# A nanobody on the helix and strand of a PepSY domain

The surface this nanobody covered on its target, a PepSY domain-containing protein from Alphaproteobacteria, ran from the end of a helix across to a strand of mixed acidic and hydrophobic residues. Every structure and outcome here reflects a computer model's view of that interface, not a measurement.

Target: MRKSLAILFLFATLGATGLARADEDDCTVPMAQWQPREAVQRVAAEQGVTVRRIKIDDGCYQINGRDASGRKVEIKVNPQTLEVIDIEYDD

Starting nanobody: QVQLQESGGGLVQPGGSLRLSCAASGDISSIQLIGWYRQSPGKQRELVATILLLGGLSHVYSVKGRFTISRENAKNAWYLQMNSLKPEDTGVYYCHALQGRKRHSWGQGTQVTVSS

Folding the sequences together gives this model.
């Protein structure tokens, strides 16, 4: 609720917690500039990744799948340039 | 930590070729991806090519067909072959490495100038 967010308290709280808040989305691409999901699937296939799911995380596409050795992997890509931002193995 | 050092930049005429080198040292075994980026004056840094090390294999991606990224025989060196160069390719070229846990390392950059 807007009142329970207490703009006065929430503003002050956010300001105080701002000391620890340096987080930003990994990607800041306007939606109009996003490549279609099919392009992401092609990039994954070119990298030998068997795709289970493509989702949106931190403003980026995230490919969940398995690499050529069968390991579970999460690959985050920029939705406009399709460049790899991060790779996490989900063992 | 990984340390990266570029070399091979310089002045070249339009239509010429240039081969950039990136030497890596330090925690090489943690490298998941090596990339080449470029930055022209007044523009944002943009991706040129990558080699992704995934599943025990190397996966090559290049934005332009005139540019090819490669690795020399399991060495800790990567190359960017640039052919049919145009004045628009002028800029500072940076080597980049992605390690696990979003750790990114950048070289100092090497200037490439394509001019008549």
């Amino acid at each position: 609720m807007r009142k329970s967010l207490a703009i006065l308290f929430l503003f002050a709280t956010l300001g105080a917690t701002g000391l620890a808040r340096a987080d930003e989305d990994d990607c800041t691409v306007p939606m109009a500039q996003w490549q279609p999901r099919e392009a992401v699937q092609r990039v994954a296939a070119e990298q030998g990744v068997t795709v289970r799911r493509i989702k949106i995380d931190d403003g980026c596409y995230q490919i969940n799948g398995r690499d050529a050795s069968g390991r579970k992997v999460e690959i985050k890509v920029n939705p406009q340039t399709l460049e790899v931002i991060d790779i996490e193995y989900d063992d | 930590q990984v340390q990266l050092q570029e070399s091979g930049g310089g002045l070249v005429q339009p239509g010429g070729s240039l081969r950039l080198s990136c030497a890596a040292s330090g925690d090489i075994s943690s490298i998941q991806l090596i990339g080449w980026y470029r930055q022209s004056p007044g523009k944002q840094r943009e991706l040129v090519a990558t080699i992704l090390l995934l599943g025990g294999l190397s996966h090559v991606y290049s934005v332009k067909g005139r540019f090819t990224i490669s690795r020399e025989n399991a060495k800790n060196a990567w190359y960017l072959q640039m052919n049919s160069l145009k004045p628009e390719d002028t800029g500072v070229y940076y080597c980049h490495a992605l390690q696990g846990r979003k750790r990114h390392s950048w070289g100092q950059g090497t200037q490439v100038t394509v001019s008549s």

Residues are numbered sequentially along each chain, without an antibody numbering scheme. Of the nanobody's binding loops, CDR1 began against target Val84 and Ile87, CDR2 against target Gln47 and Asp67, and CDR3 along the strand around target Asp86.

Each candidate was made from, and compared with, the best design so far, called the reference. Mutated residues always belong to the binder, and the partners they touch belong to the target.

## CDR1 and the hydrophobic patch

The first candidate changed leucine 33 to tyrosine and glycine 55 to asparagine. Leu33 had rested on Val84, and the Gly55 backbone had hydrogen-bonded to Asp67. The pair left the nanobody a weaker predicted binder. It could not be placed reliably on the target, and either mutation might have been responsible.

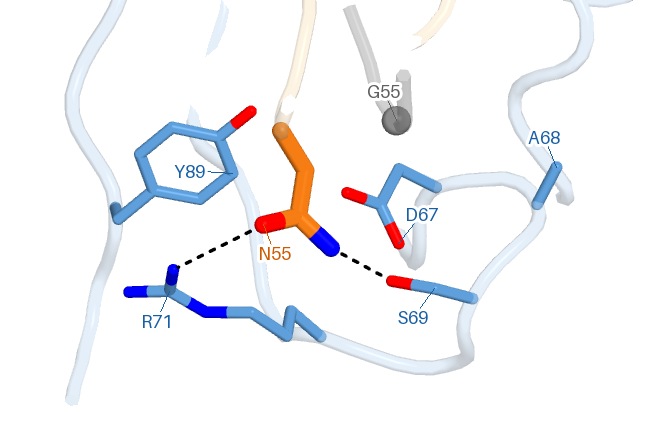
Glycine 55 to asparagine near target Asp67 and Arg71, with the old residue gray, the new one orange and the target's residues blue. Only one of the repeated predictions is pictured each time, with dashes for its possible hydrogen bonds; the text follows the consensus of the predictions, so the two can differ.

Next came leucine 33 to phenylalanine alone, at the same Val84 contact. Carrying it, the binder was impaired in modelled binding. No dependable pose emerged, and an aromatic ring may simply have been too bulky here.

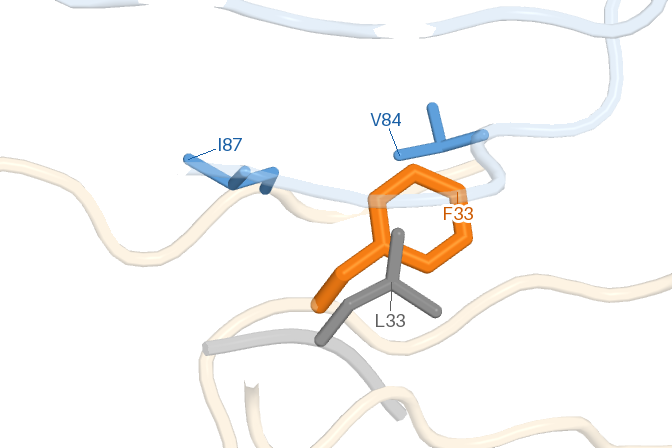
Leucine 33 to phenylalanine beside target Val84 and Ile87.

## CDR2 and the helix

Another candidate combined leucine 54 to proline, serine 58 to tyrosine and lysine 102 to arginine. Leu54 had touched Asp67, Ser58 had no steady partner, and Lys102 had formed a salt bridge with Asp26 while contacting Asp86. Predicted affinity improved, and this became the reference.

In a shifted pose, Tyr58 lay on the helix at Val43, Glu46 and Gln47, Arg102 paired with both Asp26 and Asp86, and Pro54 only grazed the target. The ring's broad surface and arginine's forked, charged tip plausibly helped, though neither was isolated.

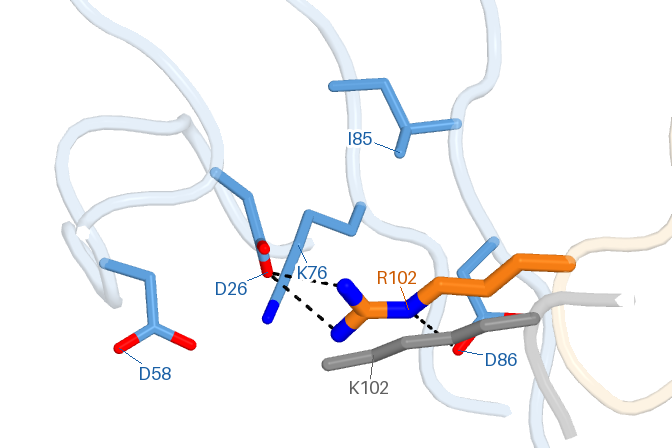
Lysine 102 to arginine among target Asp26, Lys76 and Asp86.

Leucine 53 to methionine, glycine 55 to serine and glycine 56 to arginine followed. The Leu53 backbone had hydrogen-bonded to Tyr89, Gly55 now lacked a regular partner, and Gly56 had brushed the helix end. This variant was predicted to bind less avidly than the reference. Its placement was uncertain, perhaps because the loop relied on glycine's flexibility.

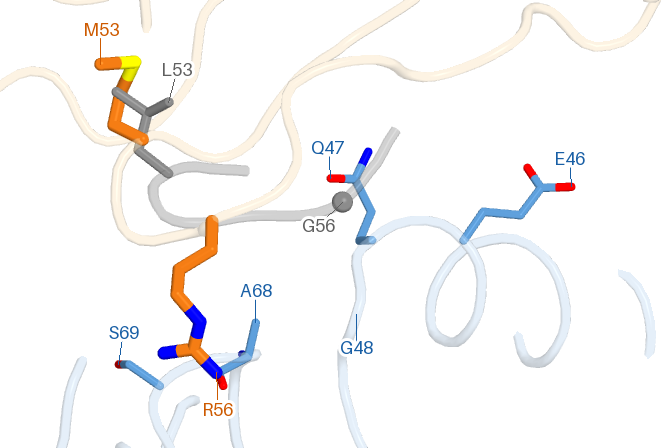
Glycine 56 to arginine and leucine 53 to methionine, overlaid on the earlier pose near target Gln47 and Ala68.

The next candidate changed threonine 50 to asparagine and proline 54 to arginine. Thr50 had hydrogen-bonded to Gln47, while Pro54 had skimmed the region around Ala68. With both, the binder was predicted to hold the target more firmly, and it became the reference. Asn50 kept the hydrogen bond, and Arg54 lay against Arg71 and Tyr89. That added packing may have outweighed the repulsion between the arginines.

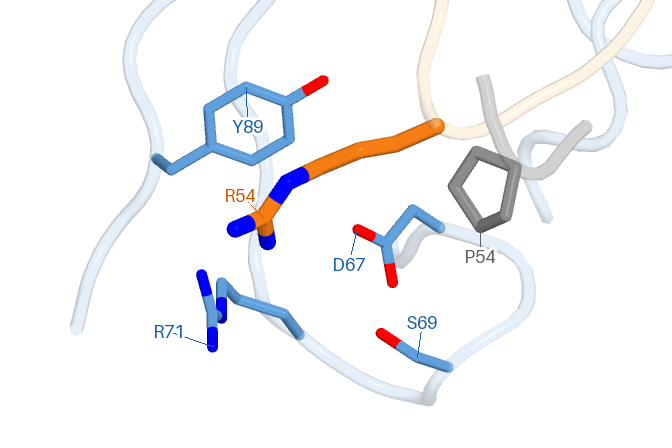
Proline 54 to arginine beside target Arg71 and Tyr89.

Tyrosine 58 to phenylalanine removed the hydroxyl from the ring on Val43 and Gln47. This left the nanobody about as good a binder in the prediction, and the reference kept tyrosine. Phe58 touched Arg42, Val43, Glu46 and Leu82, while binder His59 and Tyr61 gained hydrogen bonds to target Arg42. The hydroxyl appeared dispensable.

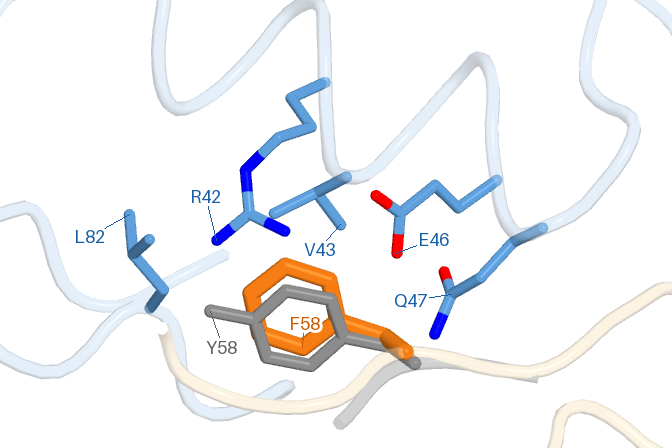
Tyrosine 58 to phenylalanine among target Arg42, Val43, Glu46 and Leu82.

## CDR3, CDR2 and the acidic flank

Arginine 54 to leucine, arginine 101 to glycine and arginine 102 to lysine came together. Arg54 had leaned on Arg71 and Tyr89, Arg101 had grazed Asp86, and Arg102 had paired with Asp26 and Asp86. Computed affinity declined. Leu54 kept only Tyr89, Gly101 had no lasting contact, and Lys102 lacked the Asp86 salt bridge. Any of these losses could have contributed.

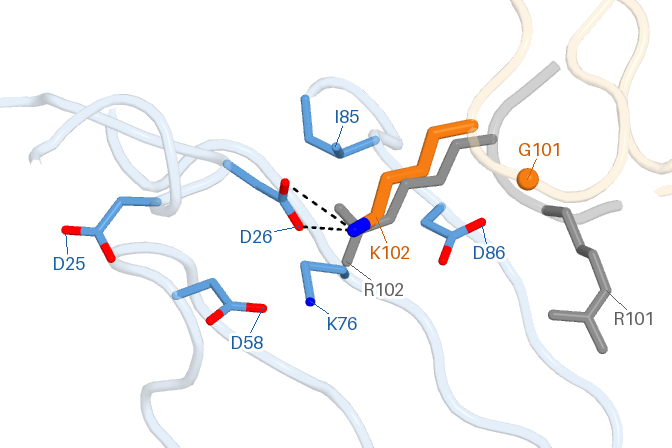
Arginine 102 to lysine and arginine 101 to glycine near target Asp26 and Asp86.

Asparagine 50 to proline and glycine 56 to serine both altered residues hydrogen-bonded to Gln47, in glycine's case backbone to backbone. The variant was expected to bind far less avidly. It found no convincing pose. Proline cannot donate a hydrogen bond and may also have distorted the binder's backbone.

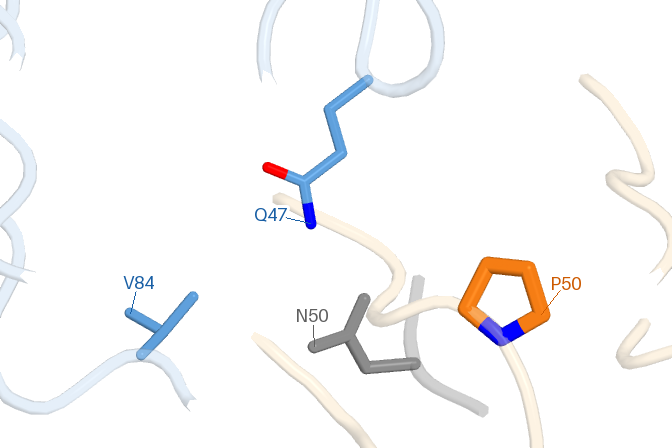
Asparagine 50 to proline, overlaid on the earlier pose beside target Gln47 and Val84.

Then came leucine 33 to phenylalanine, arginine 102 to asparagine and histidine 104 to arginine. Leu33 had covered Val84 and Ile87, Arg102 had bridged the aspartates, and His104 had hydrogen-bonded to the Ile85 backbone. The modelled binder held the target far less firmly. Its contacts were unclear, but Phe33 had already fared poorly alone, and neutral asparagine cannot form salt bridges.

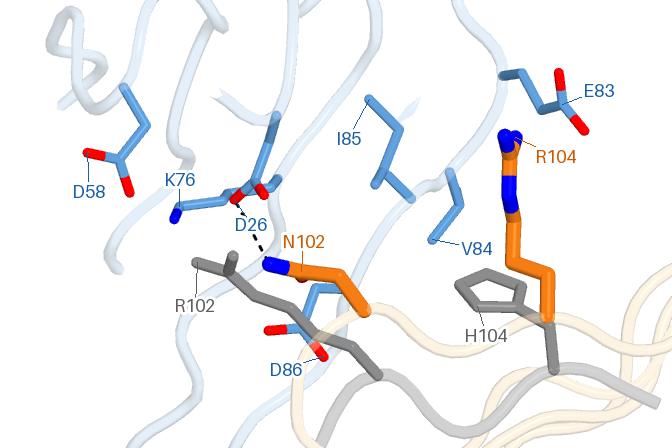
Arginine 102 to asparagine and histidine 104 to arginine near target Asp26, Ile85 and Asp86.

Arginine 54 to methionine and histidine 104 to tyrosine changed, respectively, the packing on Arg71 and Tyr89 and the bond to Ile85. They left the nanobody a much weaker predicted binder. The pose moved, with Met54 on Asp67 and Ser69, and Tyr104 on Gly18. Losing the hydrogen bond to the strand was one likely cost.

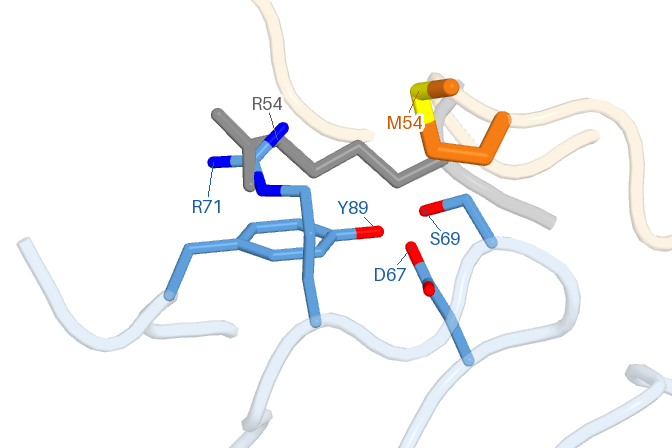
Arginine 54 to methionine near target Asp67, Ser69 and Arg71, with the old binder overlaid on the new pose.

Another candidate changed arginine 54 to aspartate, beside Arg71 and Tyr89, and glycine 56 to leucine, at the backbone bond to Gln47. Carrying these, the binder was severely impaired in predicted binding. No trustworthy pose showed why. Aspartate should complement target Arg71, but leucine may have crowded the helix end.

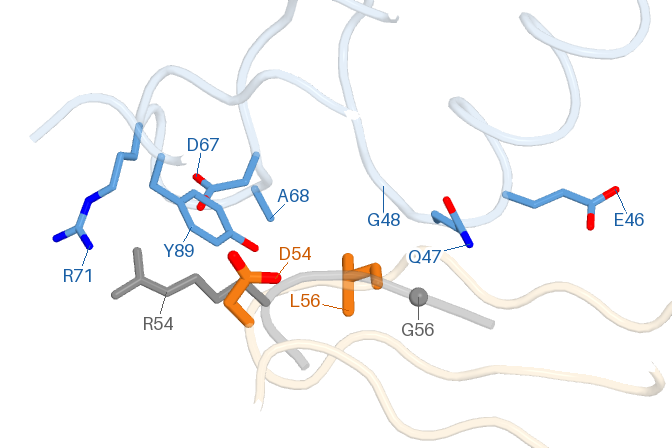
Arginine 54 to aspartate and glycine 56 to leucine, overlaid on the earlier pose near target Gln47 and Arg71.

Leucine 98 to phenylalanine was paired with arginine 102 to lysine. Leu98 had sat on Asp86 and Ile87, beside Arg102's salt bridges. Modelled affinity fell. Phe98 kept leucine's partners, but Lys102 again lacked the Asp86 bridge, and binder Gln32 came off Ile87. The repetition suggested that arginine spanned the aspartates better than lysine.

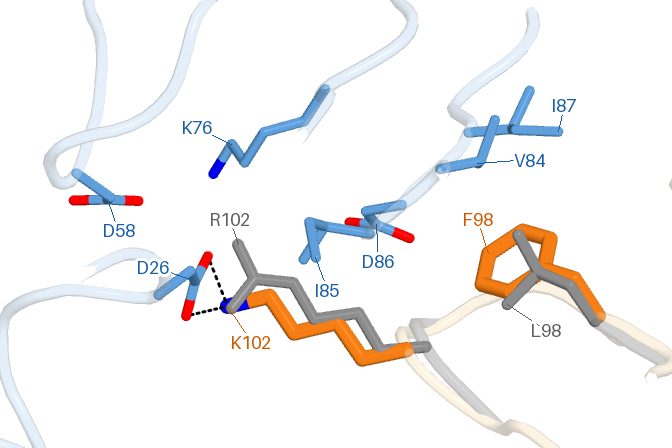
Arginine 102 to lysine and leucine 98 to phenylalanine near target Asp26, Asp86 and Ile87.

Leucine 33 to alanine and arginine 102 to asparagine shortened the side chains on the Val84 and Ile87 patch and on the aspartates. This variant was expected to bind much less avidly. Its position was unresolved, though lost hydrophobic cover and lost charge were both reasonable explanations.

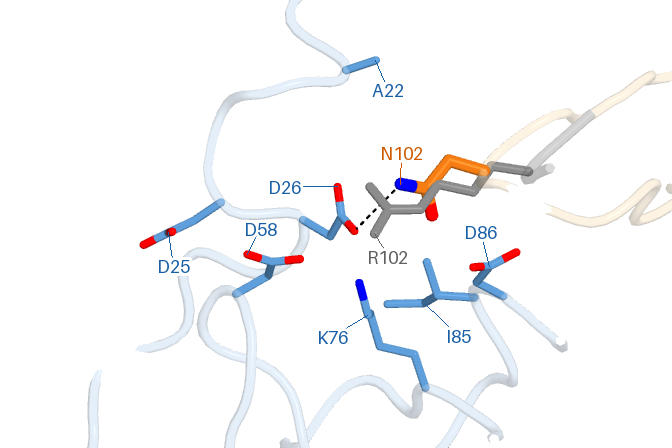
Arginine 102 to asparagine among target Asp26, Lys76 and Asp86.

## Across the helix and strand

Tyrosine 58 to histidine, leucine 98 to tryptophan and histidine 104 to tyrosine came next. Tyr58 had covered Val43 and Gln47, while Leu98 and His104 had lined the strand from Ile85 to Ile87. The binder was predicted to hold on far less firmly. It had no settled pose, and the larger rings may have fitted the strand poorly.

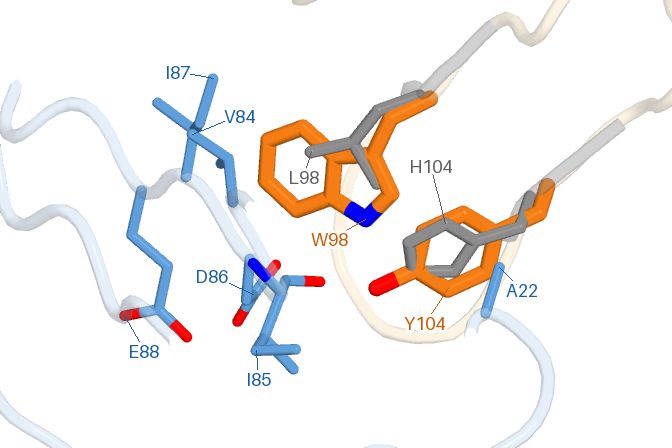
Leucine 98 to tryptophan and histidine 104 to tyrosine, overlaid on the earlier pose along target Ile85, Asp86 and Ile87.

Leucine 57 to alanine trimmed a residue that had only brushed Glu46 and Gln47. It left the nanobody a much stronger predicted binder, and the new reference. Ala57 touched the same residues just as lightly. Elsewhere, binder Gln32 gained a hydrogen bond to the Ile87 backbone, and binder Arg54 left Tyr89. These contacts hardly explained so large a gain, although a smaller side chain may have let the loop settle.

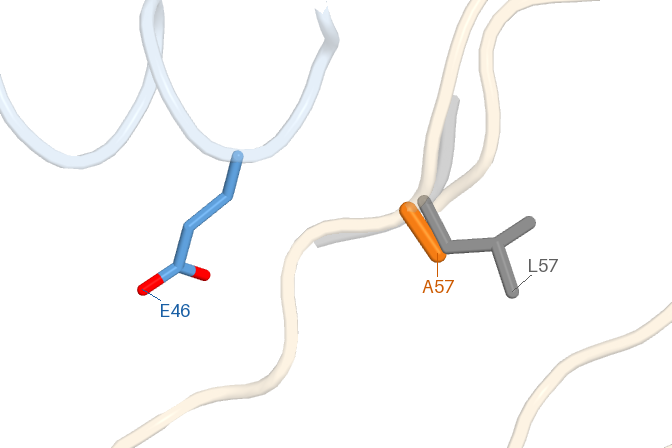
Leucine 57 to alanine beside target Glu46.

Asparagine 50 to glutamine and arginine 102 to tryptophan replaced the partners of Gln47 and the aspartates. Carrying both, the binder was impaired in computed binding. Gln50 switched to Glu83 and Val84, Trp102 made contact without salt bridges, and binder His104 lost its bond to Ile85. The new contacts apparently did not repay the polar ones lost.

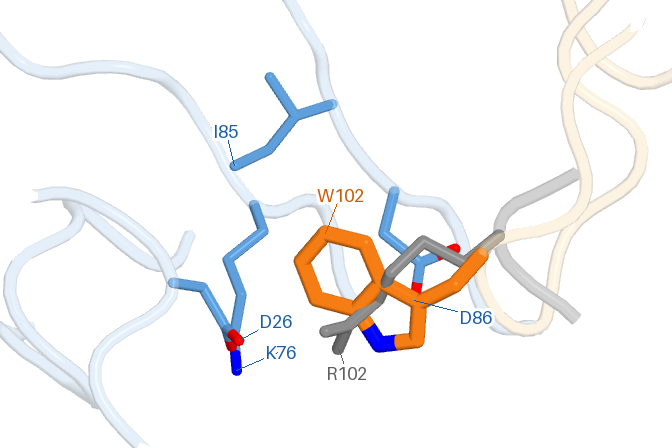
Arginine 102 to tryptophan among target Asp26, Lys76, Ile85 and Asp86.

Another candidate combined asparagine 50 to leucine, tyrosine 58 to serine and arginine 102 to tyrosine. The old residues had, in turn, bonded to Gln47, covered the helix and paired with the aspartates. Predicted affinity dropped sharply. No clear pose formed, plausibly because each replacement removed the group behind those contacts.

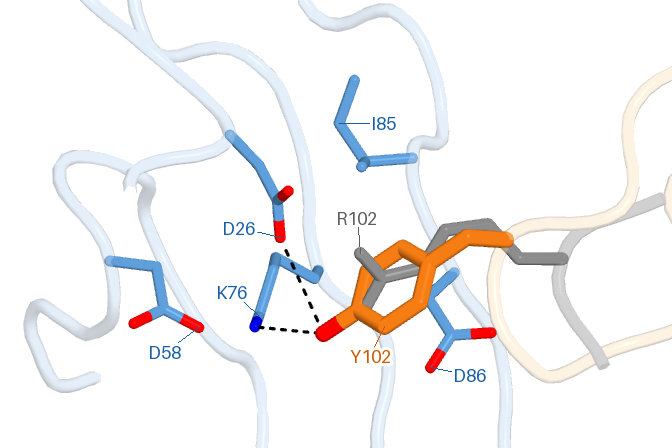
Arginine 102 to tyrosine near target Asp26 and Asp86.

Glycine 56 to valine, tyrosine 58 to phenylalanine and leucine 98 to isoleucine followed. Gly56 and Tyr58 had met the helix around Gln47, and Leu98 had lain on Asp86 and Ile87. The variant was expected to bind far less avidly. Val56 touched Gln47 without the backbone bond, Phe58 moved to Glu46, and Ile98 traded Ile87 for Val84. Since Phe58 alone had been tolerated earlier, the other mutations were likelier causes.

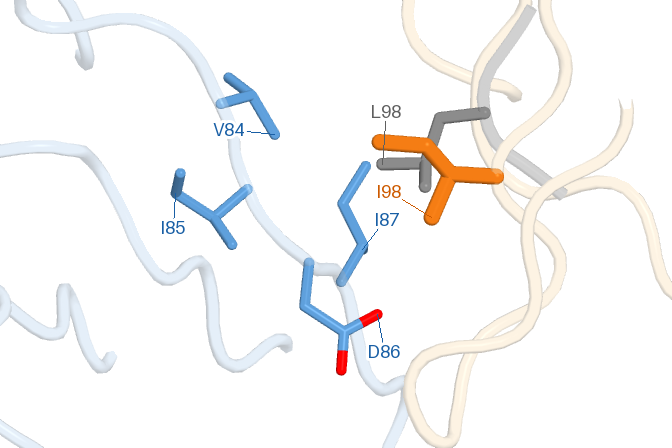
Leucine 98 to isoleucine along target Val84, Asp86 and Ile87.

Leucine 52 to histidine and tyrosine 58 to leucine changed residues resting on Gln47, with Tyr58 also on Val43. With these, the modelled binder held the target much less firmly. It could not be positioned with confidence, but a more polar residue at 52 and a lost ring at 58 may have loosened the packing around the helix.

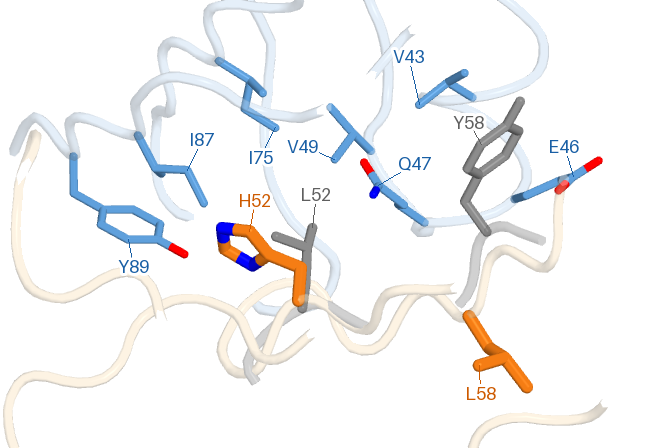
Leucine 52 to histidine and tyrosine 58 to leucine, overlaid on the earlier pose near target Val43 and Gln47.

## The whole interface

The best design was the candidate that introduced Ala57, which also carried Asn50, Arg54, Tyr58 and Arg102. Its interface was confidently modelled, and its predicted binding was far better than the starting nanobody's.

Final nanobody: QVQLQESGGGLVQPGGSLRLSCAASGDISSIQLIGWYRQSPGKQRELVANILLRGGAYHVYSVKGRFTISRENAKNAWYLQMNSLKPEDTGVYYCHALQGRRRHSWGQGTQVTVSS

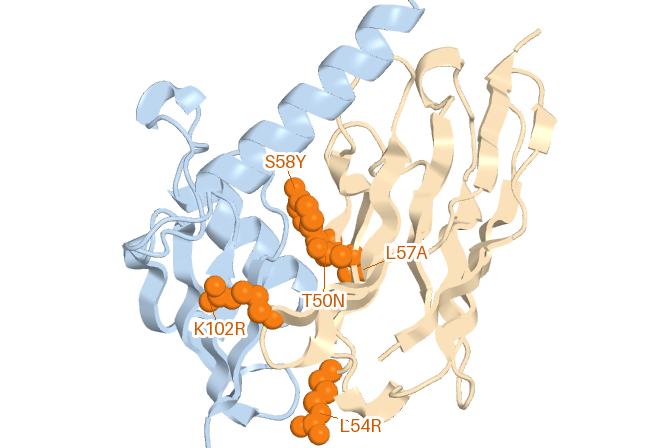
The final complex, with the target pale blue, the binder pale orange and side chains that differ from the start as orange spheres.

Along the target's strand, the predictions favored leucines at binder positions 33 and 98 to cover Val84, Asp86 and Ile87, with binder Gln32 and His104 hydrogen-bonding to the backbone. They favored arginine at 102, which reached both target Asp26 and Asp86. Binder Tyr37 and Lys64, which met target Glu83 and Glu46 respectively, were never varied, nor was Gln32.

At the helix, they favored tyrosine or phenylalanine at binder position 58 and a small alanine at 57, with binder Asn50, Leu52 and Gly56 surrounding target Gln47. Arginine was accepted at 54 despite the nearby positive charge.

The predictions argued against an aromatic ring at binder position 33, any side chain at 56, larger residues at 98 or 104, and giving up arginine at 102. Apart from phenylalanine at 33, those warnings came from combined mutations and remain tentative for any single position.